# Antibody replacements against a DUF6074 family protein from Methylobacteriaceae

Target sequence: MAAILAFPLARRRGLIRKQGARLAEMPPREAEKHLAYLLRQQGEAMGRRGLDPAEIERQVAALETAVRCEIVRNLASYGGAA

Starting Fv, with heavy (HC) and light (LC) chains each numbered sequentially: VH: DVQLQESGPSLVKPSQTLSLTCSVTGDSITDGSWSWIRKFPGNRLEYMGYVALFGITLYNPSLKSRISITRDTSKNQYYLDLNSVTTEDTATYYCANSWFDYWGQGTLVTVSA VL: DIVLTQSPATLSVTPGNSVSLSCRASQSDSLLFHWYQQKSHESPRLLIKFAKLRDSGIPSRFSGSGSGTDFTLSINSVETEDFGMYFCQQHNAPQPTFGGGTKLEIK

The two are predicted to dock like this:
Amino acid sequence: MAAILAFPLARRRGLIRKQGARLAEMPPREAEKHLAYLLRQQGEAMGRRGLDPAEIERQVAALETAVRCEIVRNLASYGGAA
Amino acid sequence: DVQLQESGPSLVKPSQTLSLTCSVTGDSITDGSWSWIRKFPGNRLEYMGYVALFGITLYNPSLKSRISITRDTSKNQYYLDLNSVTTEDTATYYCANSWFDYWGQGTLVTVSA
Amino acid sequence: DIVLTQSPATLSVTPGNSVSLSCRASQSDSLLFHWYQQKSHESPRLLIKFAKLRDSGIPSRFSGSGSGTDFTLSINSVETEDFGMYFCQQHNAPQPTFGGGTKLEIK
């Protein structure tokens, strides 16, 4: 069961930074669909590694939060003041 | 555009189960997480719980397992069941997406003998 | 749970004057703070996300500031359509919580 305790997705800073920048350049609705696809892909990969479904949902939720924060961070630096 | 709409009874008797439906249009409910929130007569908002992206549910502990949130992806609907209601469960109930930028209109449910 | 305390509970203002609404968190985490407006007979409306970013379509007279445990919503030159309830919200795991609200009413 040791392999079931995965490295937290929300700590994958390279992924988060890249996706945040990419999604910030899209129209909001398109960005939402791409984010949903990213989250499904990451969750399915964790499932193939045998992680517990409840843990997968926690990890995916934390990743979503981190990516959305990064999107906003990119938009804020773009406009400066909102 | 994403739209959410609550439906269900406006009056429920004490000890019964309050059951509400949220109908979602403009997006698939499998593409996000979906929440239930209620507002009490004193304007206090309480987060009740959600059904997550992969179908796992998370509930506010204060509801002490009285709550059940389920979904039917073929109808693009998700549901609230709140068991053993009392007059203290009288509130306006809202469905909303996980980031609270889309809310339903709200439905007032009164719990009264 | 993270408790959000909003003050004042009620704020009376003459249209044209400016006001500030306060939200204080019980813990000093990196909290994701949002502000909502709710007018009579309407659903909550997202105003400010991530403490300071106005949502699309929100007038510039609304602004947010703060960090740590203390957050402020400012409304410059209040208009008659601004009266109603204002809620802060934190969006951290394990679950969101809302403040008790501030009622903005005409003086």
């Amino acid at each position: 069961m040791a392999a079931i305790l995965a490295f937290p997705l929300a700590r994958r800073r390279g992924l988060i930074r890249k996706q945040g920048a990419r999604l910030a350049e899209m129209p909001p609705r398109e960005a939402e669909k791409h984010l949903a696809y990213l989250l499904r892909q990451q969750g399915e990969a964790m499932g193939r590694r045998g992680l517990d479904p409840a843990e997968i949902e926690r990890q995916v939720a934390a990743l979503e939060t981190a990516v959305r924060c990064e999107i906003v961070r990119n938009l804020a630096s773009y406009g400066g003041a909102a | 555009d994403v739209q959410l709409q609550e439906s269900g009874p406006s009056l429920v008797k004490p000890s019964q189960t309050l059951s509400l439906t949220c109908s979602v249009t403009g997006d698939s409910i499998t593409d996000g997480s979906w929440s239930w929130i209620r507002k009490f007569p004193g304007n206090r908002l309480e987060y009740m719980g959600y059904v997550a992206l992969f179908g796992i549910t998370l509930y506010n502990p204060s509801l002490k397992s009285r709550i059940s949130i389920t979904r039917d992806t073929s109808k693009n609907q998700y549901y609230l069941d709140l068991n053993s209601v009392t007059t203290e469960d009288t509130a306006t109930y809202y469905c909303a997406n996980s980031w609270f930028d889309y809310w339903g209109q709200g439905t007032l449910v009164t719990v009264s003998a | 749970d993270i408790v959000l305390t909003q003050s004042p509970a009620t704020l009376s203002v003459t249209p044209g004057n400016s006001v500030s609404l306060s939200c204080r968190a019980s813990q000093s985490d990196s909290l994701l703070f949002h502000w909502y407006q709710q007018k009579s007979h309407e659903s909550p409306r997202l105003l400010i996300k991530f403490a300071k970013l106005r949502d699309s379509g929100i007038p510039s007279r609304f602004s947010g500031s703060g960090s740590g445990t203390d957050f402020t919503l400012s409304i410059n030159s209040v208009e008659t359509e601004d009266f109603g309830m204002y809620f802060c919200q934190q969006h951290n795991a394990p679950q969101p919580t809302f403040g008790g609200g501030t009622k903005l009413e005409i003086k």

Every structure and effect on binding described here was computed, not measured.

## Trial 1: HC D31E

The HC D31E variant was predicted to bind about as well as the baseline, the best design so far, which stayed unchanged. In CDR-H1, D31 had formed a salt bridge with target R40. The longer glutamate kept the charge but only grazed target K33 and A36, suggesting that this bridge was dispensable here.

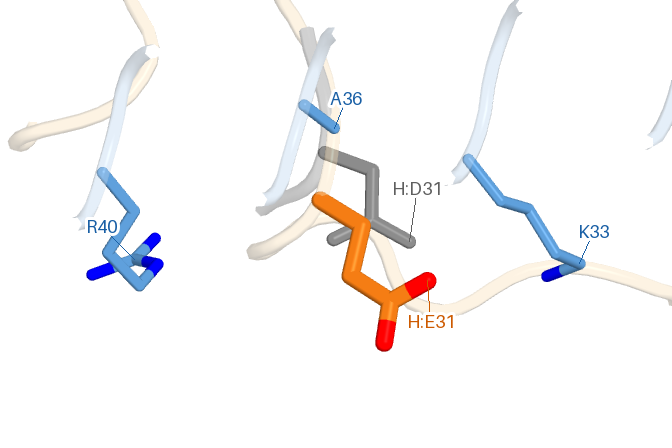
HC D31E, with the old side chain gray, the new one orange, and target K33, A36 and R40 blue. These views use one predicted model apiece and draw its polar contacts as dashes; the description keeps to bonds found in a majority of the models.

## Trial 2: HC A52T/F54Y

The predicted effect of HC A52T/F54Y was much weaker binding. In CDR-H2, A52 had brushed target E57, while F54 lay against target R40, G43, E57 and V60 and hydrogen-bonded to E57 through its backbone. The variant had no reliable pose. Either the branched threonine or the added hydroxyl may have crowded the loop.

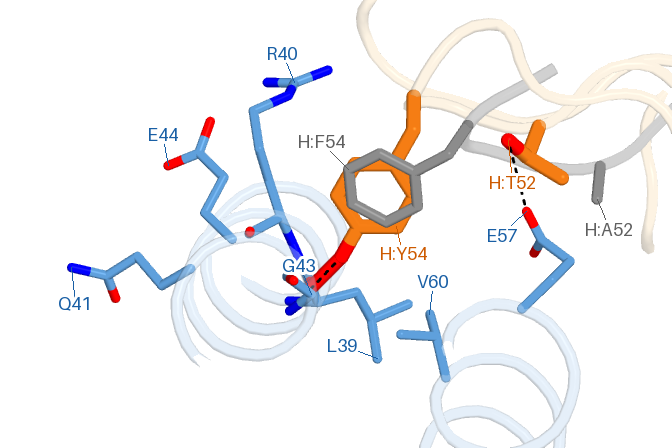
HC A52T/F54Y beside target R40, G43, E57 and V60.

## Trial 3: HC G55Y

For HC G55Y, the predicted outcome against the baseline was a large loss. G55 had lightly touched target E57, and the variant could not be placed confidently. Glycine allows backbone angles that other residues resist, so tyrosine may have distorted the CDR-H2 turn or simply lacked room.

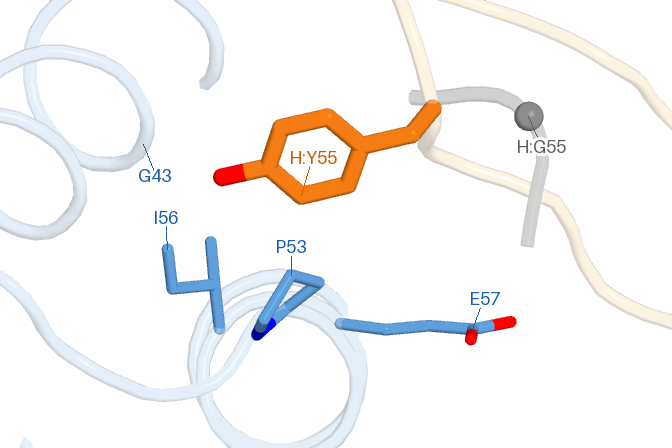
HC G55Y near target G43, P53, I56 and E57.

## Trial 4: HC G55Y/I56V

The HC G55Y/I56V variant was predicted to bind far more weakly than the baseline. HC I56 had rested on target P53 and E57. Shortening it did not offset the neighboring tyrosine, and the pose again remained uncertain.

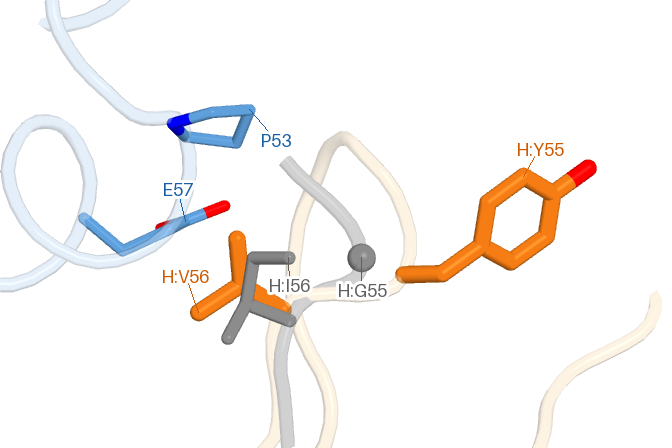
HC G55Y/I56V laid onto the baseline pose, with target P53 and E57.

## Trial 5: HC W99F and LC F50S/L53Y

Together, HC W99F and LC F50S/L53Y were expected to weaken binding greatly. W99, in CDR-H3, had hydrogen-bonded to target E64 and packed against E64, T65 and R68. In CDR-L2, F50 had covered target C69 and V72, and L53 target V72 and A82. No dependable pose emerged. Phenylalanine lacks tryptophan's hydrogen-bond donor and serine offers little nonpolar surface, so either could have contributed.

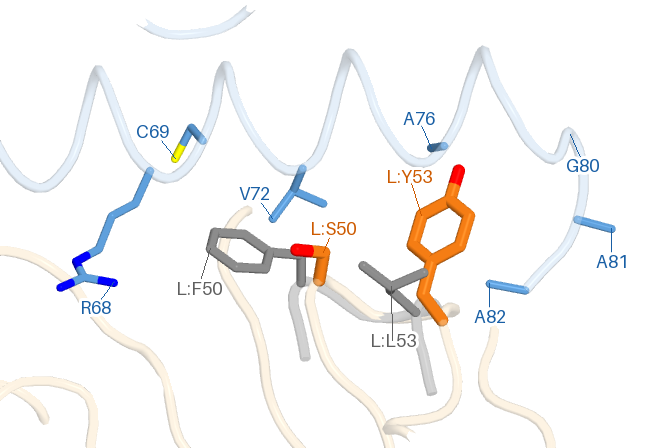
LC F50S/L53Y laid onto the baseline pose, with target C69, V72 and A82.

## Trial 6: LC L53F

LC L53F came out as a predicted loss against the baseline. Leucine had fitted against target V72 and A82, whereas the variant's placement was uncertain. Both side chains are hydrophobic, so the ring's size or shape was the likelier problem.

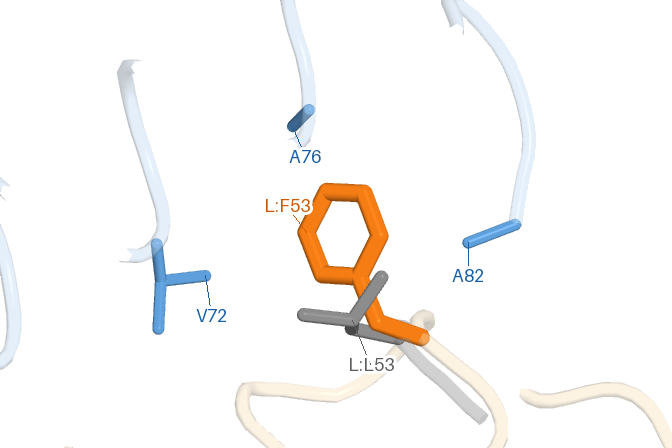
LC L53F laid onto the baseline pose, with target V72, A76 and A82.

## Trial 7: HC T30D/F54V/I56F

The HC T30D/F54V/I56F variant was modelled as binding much more weakly than the baseline. T30, in CDR-H1, had only skimmed target R40. Valine shortened the side chain facing target G43 and V60, while phenylalanine added bulk beside target P53. Without a trustworthy pose, the cause stayed unclear.

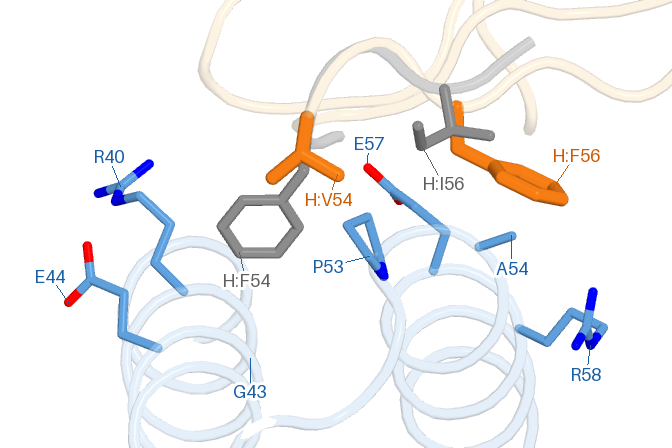
HC F54V/I56F laid onto the baseline pose, with target R40, G43, P53 and E57.

## Trial 8: HC A52S/L53P and LC F50L

The computed effect of HC A52S/L53P with LC F50L was weaker binding, and the pose was unresolved. HC L53 had leaned on target L39 and R40. Proline restricts the backbone and removes its NH, which may have disturbed CDR-H2, but the serine near target E57 or the lost ring over target C69 and V72 could also have mattered.

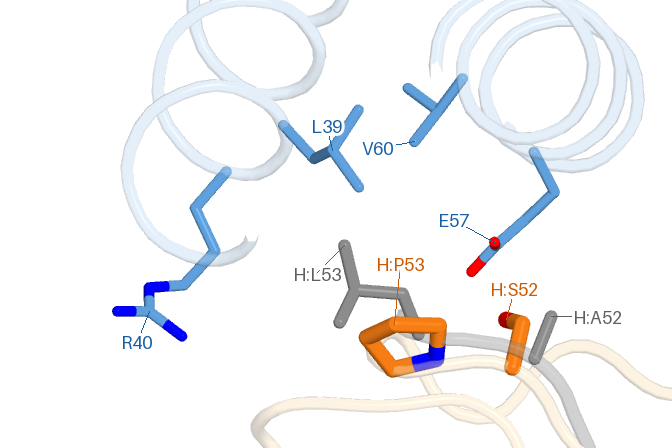
HC A52S/L53P laid onto the baseline pose, with target L39, R40 and E57.

## Trial 9: LC L31I

For LC L31I, the predicted outcome was a gain, and the variant became the baseline. Neither side chain at this CDR-L1 position held a steady target contact, so contacts did not explain the result. Isoleucine branches closer to the backbone and may have subtly reshaped the loop.

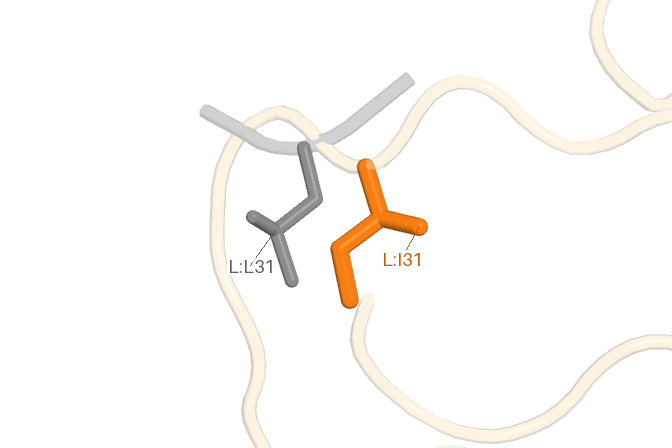
LC L31I, with no target residue close enough to draw.

## Trial 10: HC F54Y and LC F50H

The variant with HC F54Y and LC F50H was predicted to bind far more weakly than the baseline. There, HC F54 also reached target I56, and LC F50 lay on target R68, C69 and V72. Both rings became more polar, perhaps a poor match for these largely nonpolar contacts, but no convincing pose was available to show it.

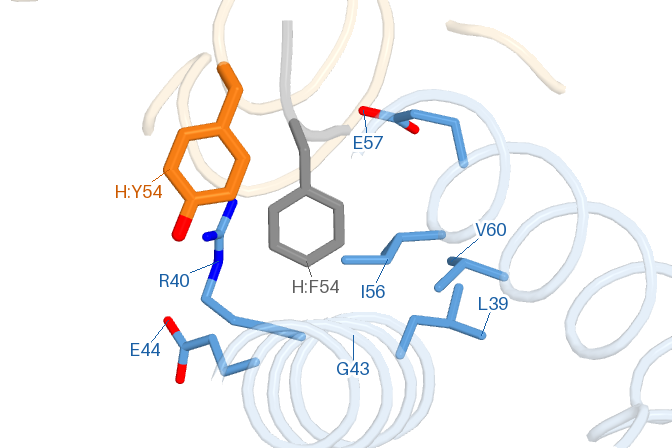
HC F54Y laid onto the baseline pose, with target R40, G43, I56 and V60.

## Trial 11: HC G26R/L53V/I56L

HC G26R/L53V/I56L was expected to weaken binding sharply, and its pose was uncertain. The HC G26 backbone had hydrogen-bonded to target R29, so arginine there risked charge repulsion. Valine could have loosened packing on target L39, and leucine changed the shape facing target P53. These effects could not be separated.

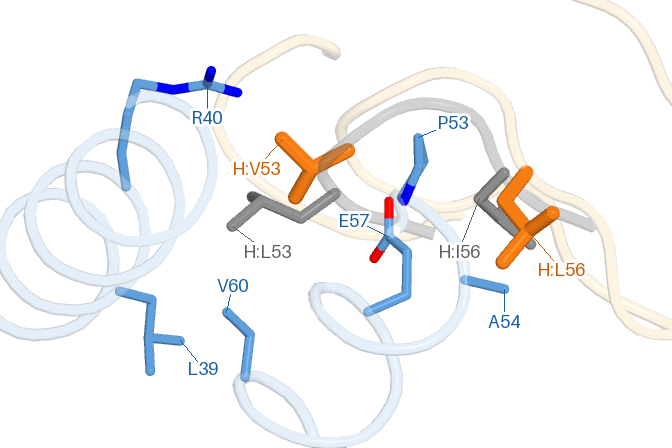
HC L53V/I56L laid onto the baseline pose, with target L39, R40, P53 and E57.

## Trial 12: HC T30D/F54Y

Against the baseline, HC T30D/F54Y gave a large predicted loss and no reliable pose. Aspartate near target R40 might look attractive, but T30 had bonded to it through the backbone, which needs no side-chain charge. HC F54Y had now accompanied a large loss with three different partners, making the hydroxyl suspect, though it was never tested alone.

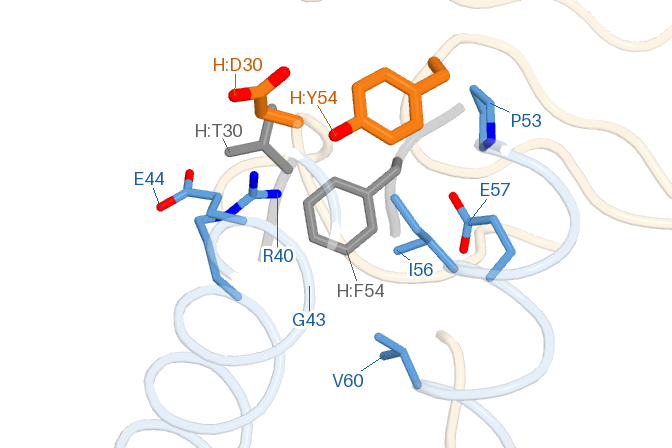
HC T30D/F54Y laid onto the baseline pose, with target R40, G43, E57 and V60.

## Trial 13: HC A52G/T57A and LC A93T

The variant with HC A52G/T57A and LC A93T was predicted to bind more tightly than the baseline and replaced it. HC A52 had packed against target E57, which glycine merely brushed. Neither HC position 57 nor LC position 93, in CDR-L3, touched the target steadily before or after. Extra room or flexibility in CDR-H2 may have helped, but the contacts did not explain the gain.

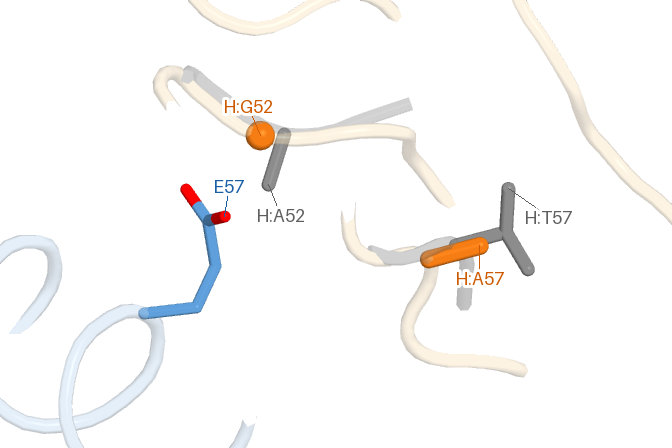
HC A52G/T57A beside target E57.

## Trial 14: HC L53F/F54L

The predicted effect of HC L53F/F54L was stronger binding, and both replacements were carried forward. HC F53 kept leucine's contact with target L39 and added A36 and E64, while L54 retained only target R40 and G43. Both positions lost their backbone hydrogen bonds to target E57. Elsewhere, HC D31 gained packing on target A36, and HC L58 on target A54. Moving the ring one position along may have let the loop sit better across the helices.

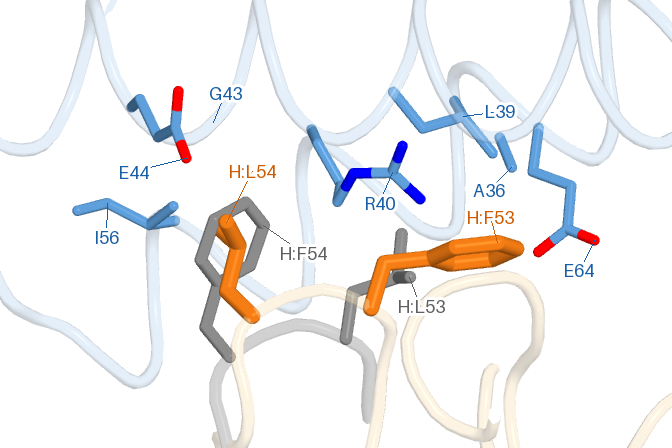
HC L53F/F54L with target A36, L39, R40, G43 and E64.

## Trial 15: HC L54F/I56S/Y102S

For HC L54F/I56S/Y102S, the predicted outcome against the baseline was a loss. The restored F54 added target E44, I56 and E57, and HC residues 53 through 56 made backbone hydrogen bonds to E57. However, serine gave up isoleucine's packing on target P53, HC Y50 lost its hydrogen bond and packing with target E57, and HC D31 left target A36. HC position 102 had no steady contact either way. The new contacts apparently did not make up for those displaced.

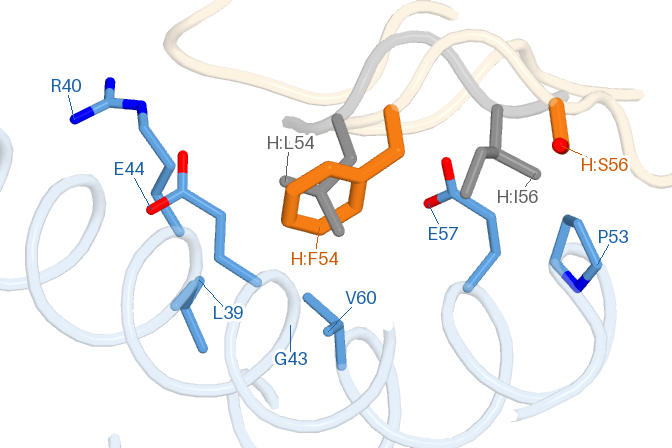
HC L54F/I56S with target R40, G43, E44, P53 and E57.

## Trial 16: HC L58S and LC F50Y

The variant with HC L58S and LC F50Y was predicted to bind more weakly than the baseline. HC L58 had packed against target A54, E57 and R58, while serine held no steady contact. LC Y50 kept target V72 but lost R68 and C69. Packing also disappeared between HC D31, F53 and W99 and target A36, E64 and T65, respectively, suggesting a wider loosening.

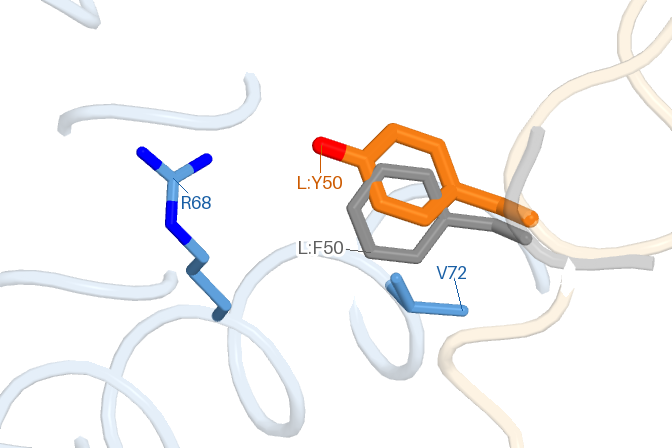
LC F50Y with target R68 and V72, the baseline binder laid onto the new pose.

## Trial 17: HC T30D/L58R

HC T30D/L58R was expected to make binding much weaker, and the variant had no dependable pose. Arginine replaced leucine's nonpolar packing with a positive charge near target R58, which may have repelled it despite neighboring E57. HC T30D, beside target R40, had appeared only in large losses, but never alone.

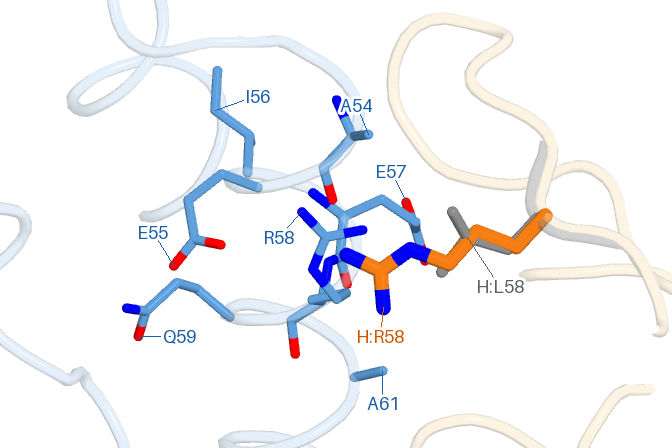
HC L58R laid onto the baseline pose, with target A54, E57 and R58.

## The final design

The best design came from trial 14 and carried HC A52G/L53F/F54L/T57A and LC L31I/A93T. It had a confidently modelled interface and was predicted to bind far better than the start.

Final sequence: VH: DVQLQESGPSLVKPSQTLSLTCSVTGDSITDGSWSWIRKFPGNRLEYMGYVGFLGIALYNPSLKSRISITRDTSKNQYYLDLNSVTTEDTATYYCANSWFDYWGQGTLVTVSA VL: DIVLTQSPATLSVTPGNSVSLSCRASQSDSILFHWYQQKSHESPRLLIKFAKLRDSGIPSRFSGSGSGTDFTLSINSVETEDFGMYFCQQHNTPQPTFGGGTKLEIK

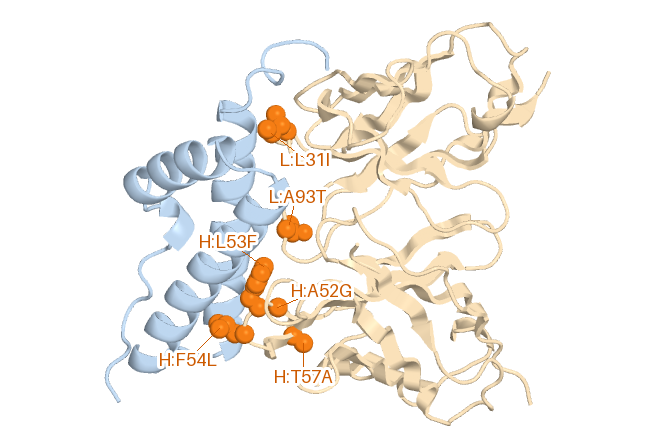
The final complex, with the target pale blue, the binder pale orange, and side chains that differ from the start as orange spheres.

## What this target wants from a binder

The predictions favored well-fitted nonpolar side chains along the target's helices. In CDR-H2, that meant HC F53 on target A36, L39 and E64, paired with HC L54 on target R40 and G43. HC I56 covered target P53, and HC L58 covered target A54 and R58. The favored loop had glycine at HC 52 and 55, with HC Y50 hydrogen-bonding to target E57.

HC W99 supplied both a broad ring and a hydrogen bond to target E64. LC L32, F50 and L53 covered target T65, R68, C69 and V72, while LC I31 and K52 reached target Y78 in the final model. Acidic HC D27 and D31 paired with target K33, and D31 also with R40, although glutamate at HC 31 was tolerated in the starting design.

The clearest replacements to avoid, each predicted to weaken binding by itself, were HC G55Y and LC L53F. Evidence from combinations also cautioned against HC T30D, HC F54Y, polar or charged residues at HC 58, and replacing HC I56 or LC F50. The predictions did not simply reward extra contacts or hydrogen bonds, and some gains came with no new contact at the replaced positions.